# Fitting a minibinder to a bacterial immunity protein

A protein surface rich in charged and polar side chains poses an awkward chemical problem. Those groups are already well served by water, so a binder that covers them must supply replacement partners at the right distances and angles, while also fitting any nonpolar patches between them. The target here, a bacterial Immunity protein 30 domain-containing protein, offered such a surface to a 73-residue minibinder.

Target sequence: MDKNNHIQQLINSRKLSTNEEYELFEGALQALHMSISIDDIADICKAFCDDTKDDEVMFGIIHLIEQLQGEEYLKTIAICTPDMKDAHDWAMTLNKRIINSQKYFEKYIEIIGELEKDYKEKILKLLVDVKNDNPKRFGNKIDMLIERTE

Starting binder sequence: MSLEEKLEELLRRYIKARDYMADNEDELLEELVAFVRENKDSFGEKELEIIKSYNFRYPDMDLIEELKKVFSE

A model of the two together, with the target as the first chain:
């Protein structure tokens, strides 16, 4: 069974509403462990689902892809997360984790500033949603990011 | 509550706080570390396997590194 089949298995079981879905989802995470690359992240992000019944299990996707943290990871997240329409809360969570990271936040500003206009506009719109979700915690950081990237 | 049950409870609380960047993350880590320090001589294979399974499941966190500081004291 190859990597694409395991990614599809995550997507097909993402509701996590039955024991069978739980076993399929966890099995796919284990099979993908240590075998994914940057090129897989966009497809793996399709497995996020705001309607999932088990947020703790779904956090496993975040831990899987964050093994690839670095400059290419950050660019991929900036491009992929605005398009996560049925997983908007998870798109915000991925970005909150980057903004909260002293190690990665400055690099994320630089990466977003260098994006092509259409991609930049999409991620900035998502980051406004993050600000509105928790303005006390993220408002100042996101205001600074927007100022430095526009 | 058994040693292994308490260890799992403290690990779950700390991991959840870290995952959601909660304000009490550092407090929960200190509680976990203190528990391990106080009970390390009583830890057997069960407790070590619990720690190993959480480290595998959460590879972006080096829980073993934090706990090593306790065992080197």
């Amino acid at each position: 069974m190859d990597k694409n089949n395991h990614i599809q298995q995550l997507i097909n079981s993402r509701k996590l509403s039955t024991n069978e879905e739980y076993e399929l989802f966890e099995g796919a995470l284990q099979a993908l462990h240590m075998s994914i690359s940057i090129d897989d992240i966009a497809d793996i992000c399709k497995a996020f689902c705001d309607d999932t019944k088990d947020d703790e299990v779904m956090f496993g996707i975040i831990h899987l892809i964050e093994q690839l943290q670095g400059e290419e990871y950050l660019k991929t997240i900036a491009i992929c997360t605005p398009d996560m329409k049925d997983a908007h809360d998870w798109a915000m969570t991925l970005n909150k984790r980057i903004i909260n990271s002293q190690k990665y936040f400055e690099k994320y500003i630089e990466i977003i500033g260098e994006l092509e206009k259409d991609y930049k506009e999409k991620i900035l719109k998502l980051l406004v949603d993050v600000k509105n979700d928790n303005p006390k915690r993220f408002g100042n950081k996101i205001d600074m990011l927007i100022e430095r990237t526009e | 509550m058994s040693l292994e049950e308490k260890l799992e409870e403290l690990l779950r609380r700390y991991i959840k706080a870290r995952d959601y960047m909660a304000d009490n993350e550092d407090e929960l880590l200190e509680e976990l570390v203190a528990f391990v320090r106080e009970n390390k001589d009583s830890f057997g294979e069960k407790e070590l396997e619990i720690i190993k399974s959480y480290n595998f499941r959460y590879p972006d966190m080096d829980l073993i590194e934090e706990l090593k500081k306790v065992f080197s004291e």

All structures and binding effects described here were computed, and none was tested at the bench. A script chose the substitutions, and each mutant was compared with the parent sequence, meaning the top-ranked design up to that point.

## Helix 1 and the flanking loops

The first mutant carried D19T, trading an acid in the binder's first helix for a small, neutral side chain. The starting design had no reliable placement on the target, so no partners could be assigned to D19 or any other residue. The mutant ranked about level with the parent sequence and was not kept. Its placement was also uncertain.

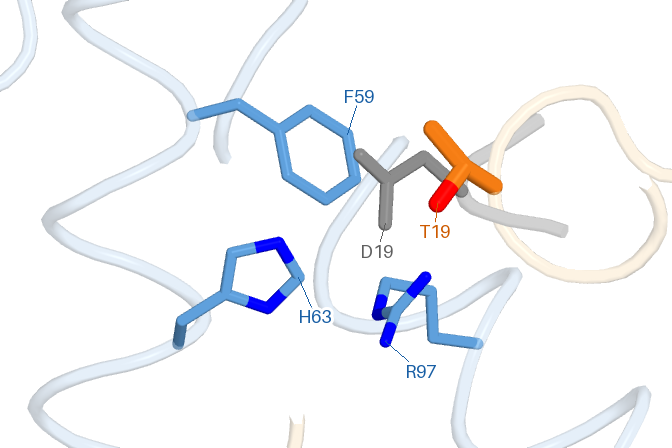
D19T, with the old side chain in gray, the new one in orange, and target residues F59, H63 and R97 in blue. Here and below, any dashes link polar atoms that lie close in one sampled model; the text counts only contacts that most of the models share.

R18D reversed the charge of the neighboring binder residue, whose contacts were likewise unknown. The predicted effect was roughly neutral, and the parent sequence stayed. The model still could not say where the binder sat.

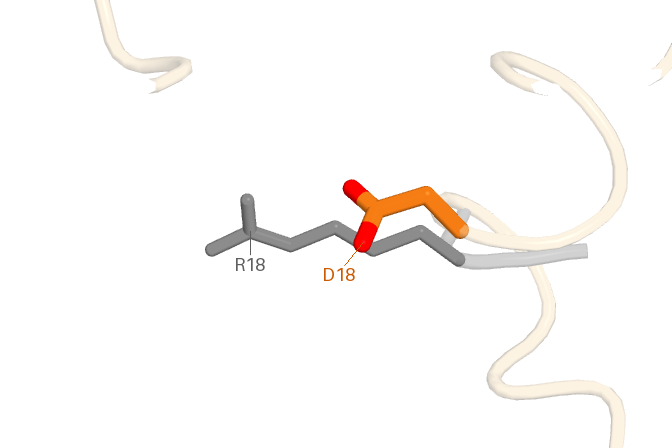
R18D, with no target residue close enough to be drawn.

D19L replaced the aspartate with a branched hydrocarbon. This mutant was expected to be a weaker binder and was dropped. Leucine cannot offer a charge or a side-chain hydrogen bond, but without a dependable complex there was no telling whether that mattered.

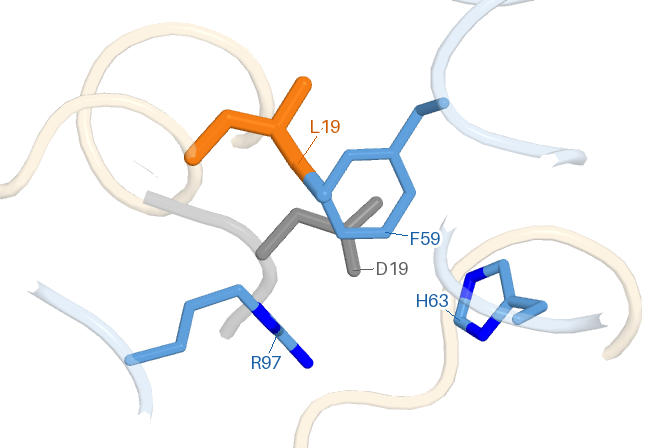
D19L beside target residues F59, H63 and R97.

Next came three substitutions in binder loops: A22M added bulk, D23E lengthened an acid, and Y58H swapped a phenol ring for an imidazole. The combination ranked lower and was discarded. No trustworthy contacts emerged to single out a cause.

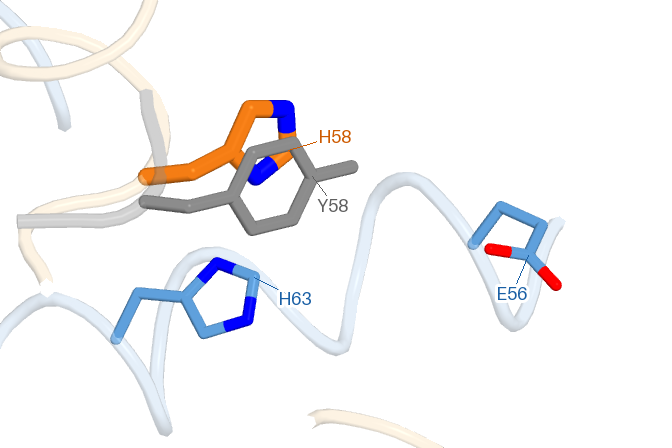
Y58H near target residues E56 and H63.

D19S, R57S and D60N together neutralized charges in helix 1, helix 3 and the loop after it. The predicted effect was negative, so the starting design remained the parent sequence. The binder's position was again unresolved, leaving the decline unexplained.

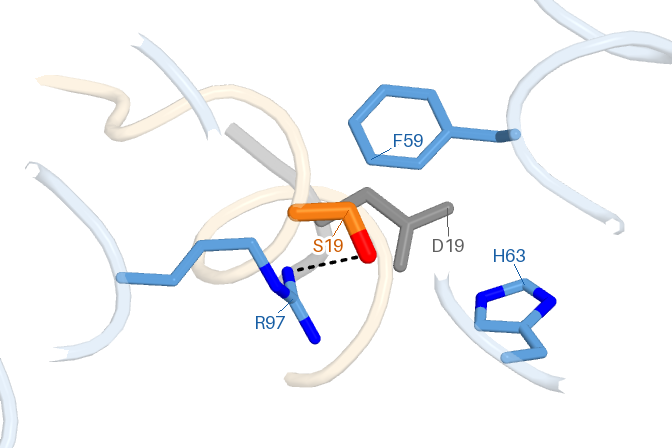
D19S with target residues F59, H63 and R97.

An aromatic set followed, with D19Y and Y20W in helix 1 and F56Y in helix 3. It ranked below the parent sequence and was set aside. Large rings can bury a lot of surface, yet these produced no convincing fit.

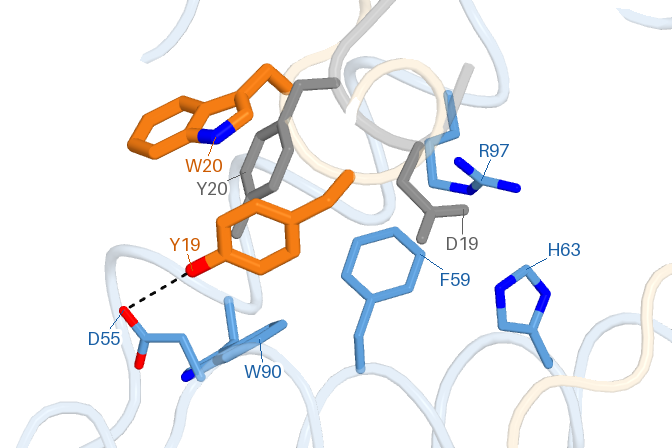
D19Y and Y20W near target residues D55, F59, H63, W90 and R97.

D19L then reappeared with R57S and P59A, the last of which removed a backbone-stiffening proline from a loop. Binding was predicted to weaken, and the mutant was dropped. That agreed with D19L alone, although the shares of the other substitutions could not be separated.

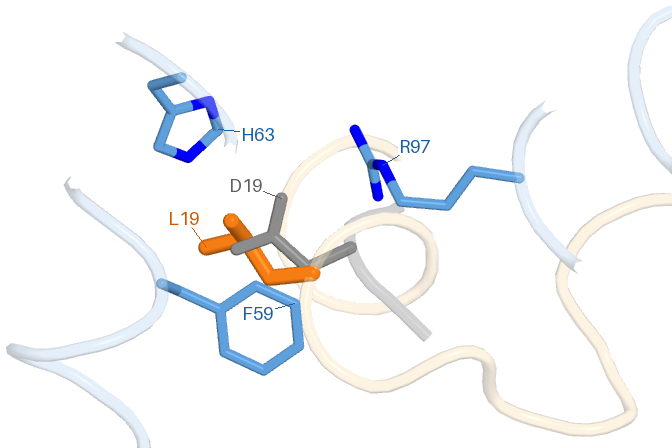
D19L, from the triple mutant, near target residues F59, H63 and R97.

D60I put a hydrophobic side chain in place of a loop aspartate with no established partner. The ranking hardly moved, and the parent sequence was retained. Binder I60 made no lasting contact with the target, which may be why it added nothing.

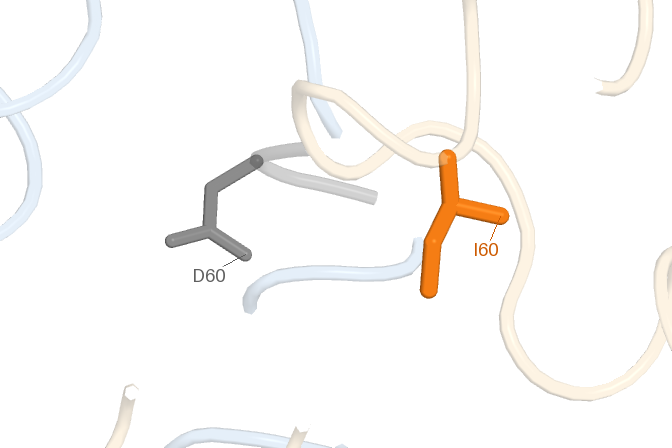
D60I, with the old binder overlaid on the new pose and no target residue near enough to show.

R18I and M21F made the end of helix 1 and the following loop more hydrophobic. The predicted effect was negligible, and neither was carried forward. The complex remained too uncertain to interpret.

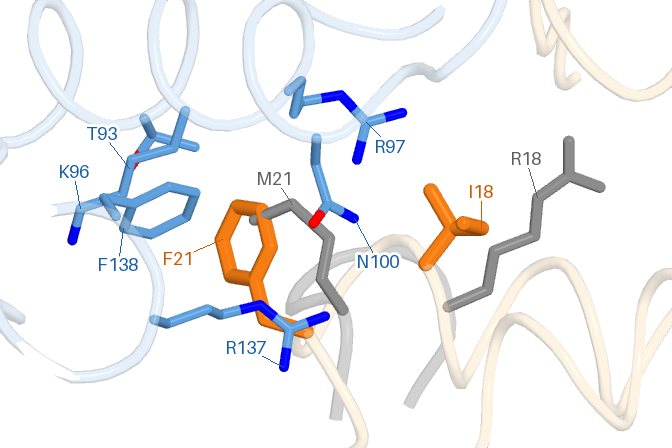
M21F and R18I near target residues T93, K96, R97, N100, R137 and F138.

## Helix 3 and the target's H33

R57Y exchanged a flexible, positive side chain in helix 3, still without known contacts, for an aromatic one. The mutant was expected to be a stronger binder and became the parent sequence. The model now placed the binder with confidence, and Y57 rested against target H33. A tyrosine ring offers histidine a broad, flat face, which may have helped settle the orientation. Simply removing arginine had not helped in the R57S mutants, though both carried other changes.

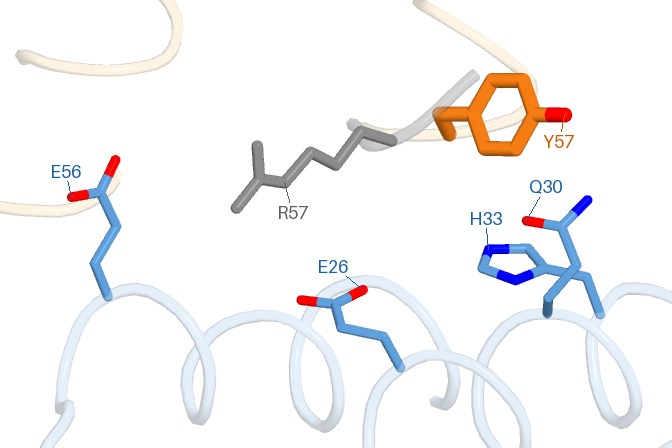
R57Y among target residues E26, Q30, H33 and E56.

## The polar stretch from the target's R97 to R137

M21Q and E65G were tried on this new parent sequence. The binder's loop residue M21 had lain against target K96 and hydrogen-bonded to target R137 through its backbone, while E65 in helix 4 had touched target K103. The mutant ranked lower and was rejected. Its placement became uncertain. Lost packing at either position could have been responsible, as could glycine's tendency to loosen a helix.

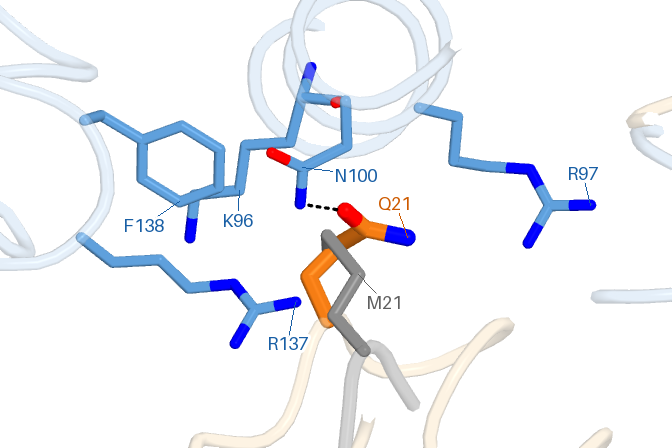
M21Q near target residues K96, R97, N100, R137 and F138.

The next mutant paired D19Q with I64T. Binder D19 had packed against target F59, hydrogen-bonded to H63 and formed a salt bridge with R97, whereas I64 in helix 4 had only grazed target Q69. The predicted effect was strongly negative, and the parent sequence stood. No reliable complex survived. Glutamine cannot form the salt bridge, making D19Q a natural suspect, but threonine might also have disturbed the binder's own packing.

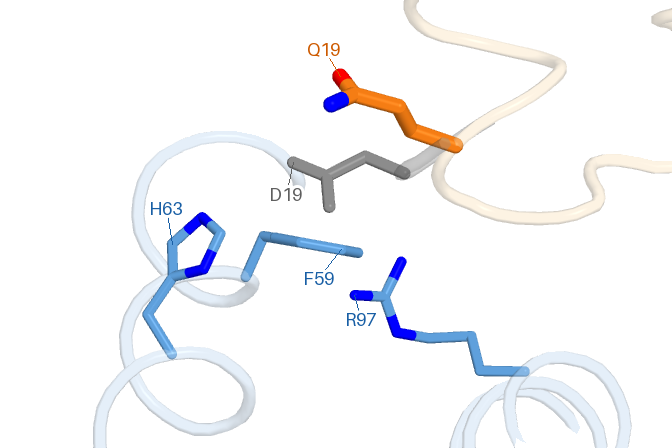
D19Q facing target residues F59, H63 and R97.

E25A shortened a helix 2 glutamate that had hydrogen-bonded to target N100 and paired with the positive charge of target R137. The modelled interface deteriorated sharply, and alanine was not kept. The binder no longer held a well-defined position. A methyl group probably could neither reach those target residues nor offer anything in place of the polar contacts.

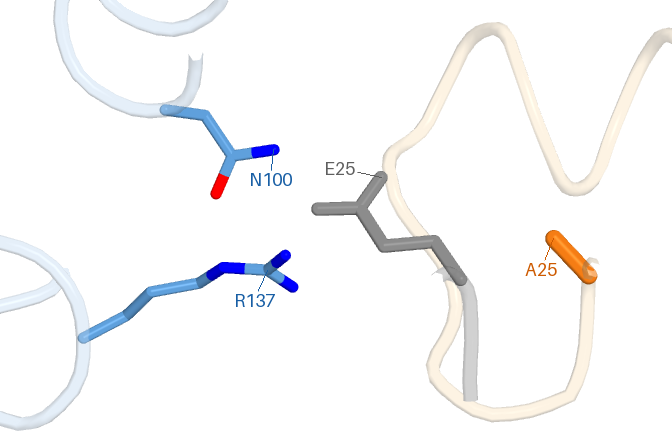
E25A beside target residues N100 and R137.

R18L came with D62E. Binder R18 had merely brushed target R97, N100 and S101. Binder D62, in helix 4, had nestled against target S101, hydrogen-bonding to it and to the backbone of Q102 and K103. This mutant was expected to be a much weaker binder and was discarded. It too lost its defined placement. Backbone hydrogen bonds demand precise geometry, so glutamate's extra carbon may have pushed the acid out of position, although R18L could have contributed.

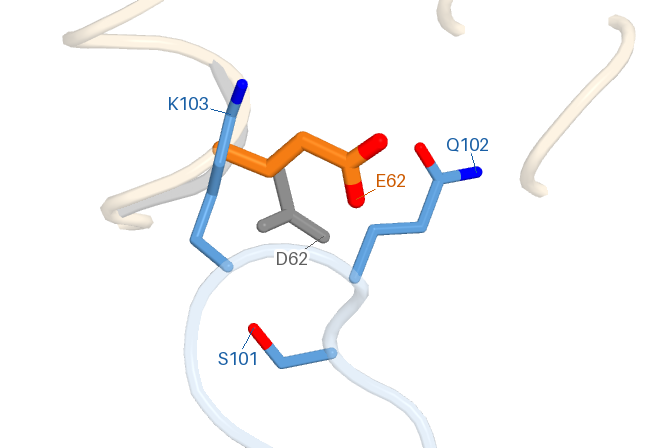
D62E, overlaid on the earlier design's pose, beside target residues S101, Q102 and K103.

M21D introduced a short acid where methionine had touched target K96 and made its backbone hydrogen bond to R137. The modelled interface improved, and this became the parent sequence. Binder D21 formed a salt bridge with target R137, hydrogen-bonded to N100 and packed against R137 and F138. Meanwhile, binder E25 lost its hydrogen bond to N100, and binder F56 lost a backbone hydrogen bond to target Q67. A negative charge beside the arginine plausibly outweighed those losses. Neutral phenylalanine and glutamine had brought no gain here, though each was tested in an earlier sequence with a second substitution.

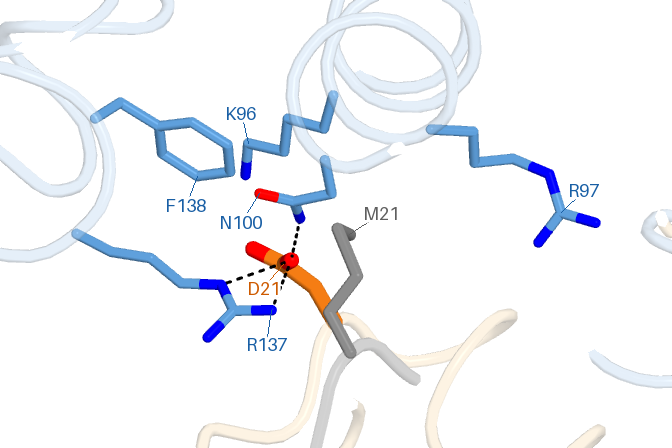
M21D among target residues K96, R97, N100, R137 and F138.

## The edge at the target's H33 and M34

N55M and F56E changed adjacent residues in helix 3. Binder N55 had no persistent partner, while F56 had leaned on target H33 and M34. The mutant ranked higher, and both substitutions were carried forward. Binder E56 gave up M34 but stayed against H33 and added a hydrogen bond to it. M55 made no regular contact. Pairing a carboxylate with histidine was the visible gain, but methionine also favors helices more than asparagine does, so the credit could not be assigned.

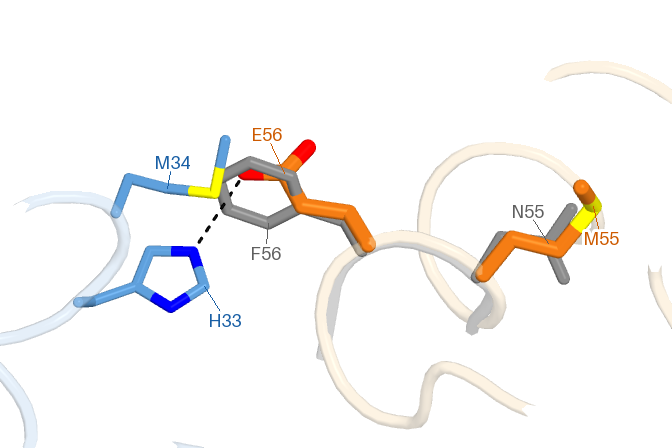
F56E and N55M near target residues H33 and M34.

## Helices 2 and 4 around the target's N100 and S101

E25M replaced the glutamate that still formed a salt bridge with target R137. The predicted effect was positive, making this the next parent sequence. Binder M25 packed against target N100. Elsewhere, binder R18 lost hydrogen bonds with target R97, but their positive charges also ceased to crowd each other. The contrast with E25A suggested two explanations: methionine kept the reach that alanine lacked, and D21 was now present to supply an acid to R137. Because the parent sequences differed, length and context could not be disentangled.

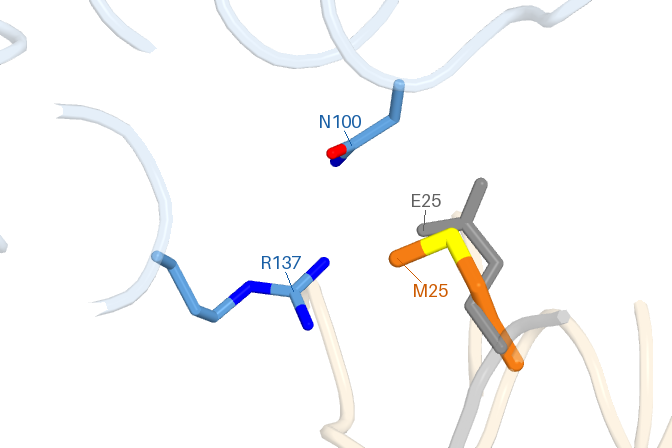
E25M next to target residues N100 and R137.

R18Q, D26F and M61F altered helices 1, 2 and 4 together. Binder R18 had been making only glancing contact with target R97, N100 and S101, D26 had skimmed target Q102, and M61 had packed against target Q69 and Y104. The modelled interface improved, and all three were kept. Binder Q18 hydrogen-bonded to target R97 without bringing a like charge, and F26 lay against target N100 and R137. Binder F61 retained methionine's partners and also reached target E66, Y73, I98 and S101, suggesting that its ring filled the recess more completely.

Other contacts shifted too. The backbones of binder A22 and P59 gained hydrogen bonds to target R137 and Q69, respectively. Binder E65 gained a salt bridge with target K103, while binder D23 lost one with R137. No single substitution could be credited with the result.

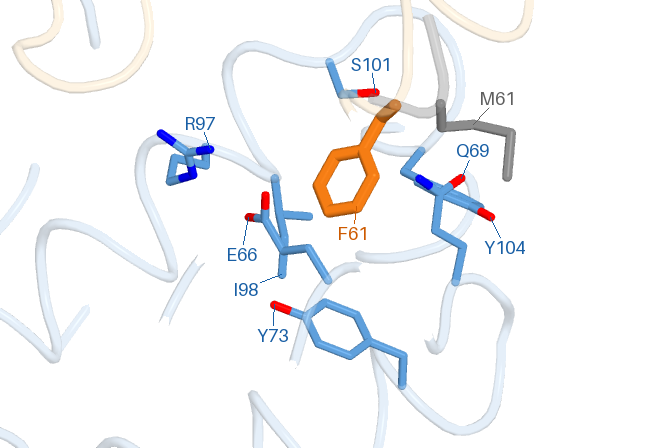
M61F surrounded by target residues E66, Q69, Y73, R97, I98, S101 and Y104.

## The whole interface

That last mutant was the best design overall, ranking far above the start with a confidently modelled interface. It carried R18Q, M21D, E25M, D26F, N55M, F56E, R57Y and M61F.

Final binder sequence: MSLEEKLEELLRRYIKAQDYDADNMFELLEELVAFVRENKDSFGEKELEIIKSYMEYYPDFDLIEELKKVFSE

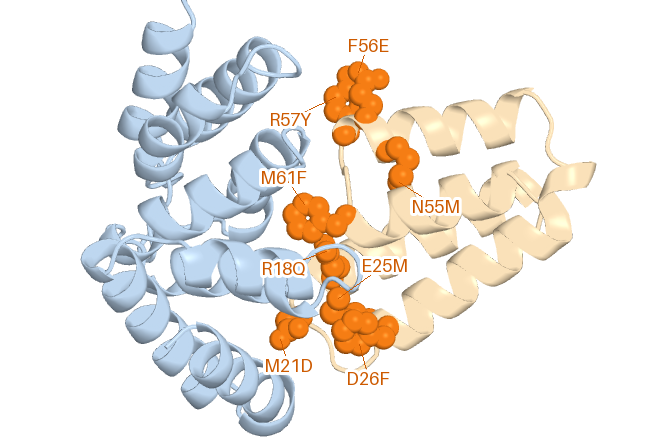
The final complex, with the target in pale blue, the binder in pale orange and the side chains that differ from the start as orange spheres.

The predictions favored short acids at particular binder positions: D19 facing target H63 and R97, D21 facing N100 and R137, and D62 facing S101 and the backbone beyond it. Binder E65 complemented target K103. Between these polar contacts, the favored design placed substantial side chains against the target, with Y57 on H33, M25 on N100, Y20 on F59 and Y58 on H63. The clearest single-substitution support was for Y57, D21 and M25. Support came only in combination for a neutral polar residue at 18, an acid at 56, and aromatic rings at 26 and 61, the latter in the recess lined by target Y73, I98 and Y104.

The predictions argued against leucine at binder position 19 and against trimming position 25 to alanine, at least while no acid occupied position 21. More tentatively, they discouraged neutralizing D19, lengthening D62 or putting glycine at 65. In these models, the target favored well-placed negative charges opposite its arginines and lysine 103, with aromatic and methionine side chains covering the surface around them.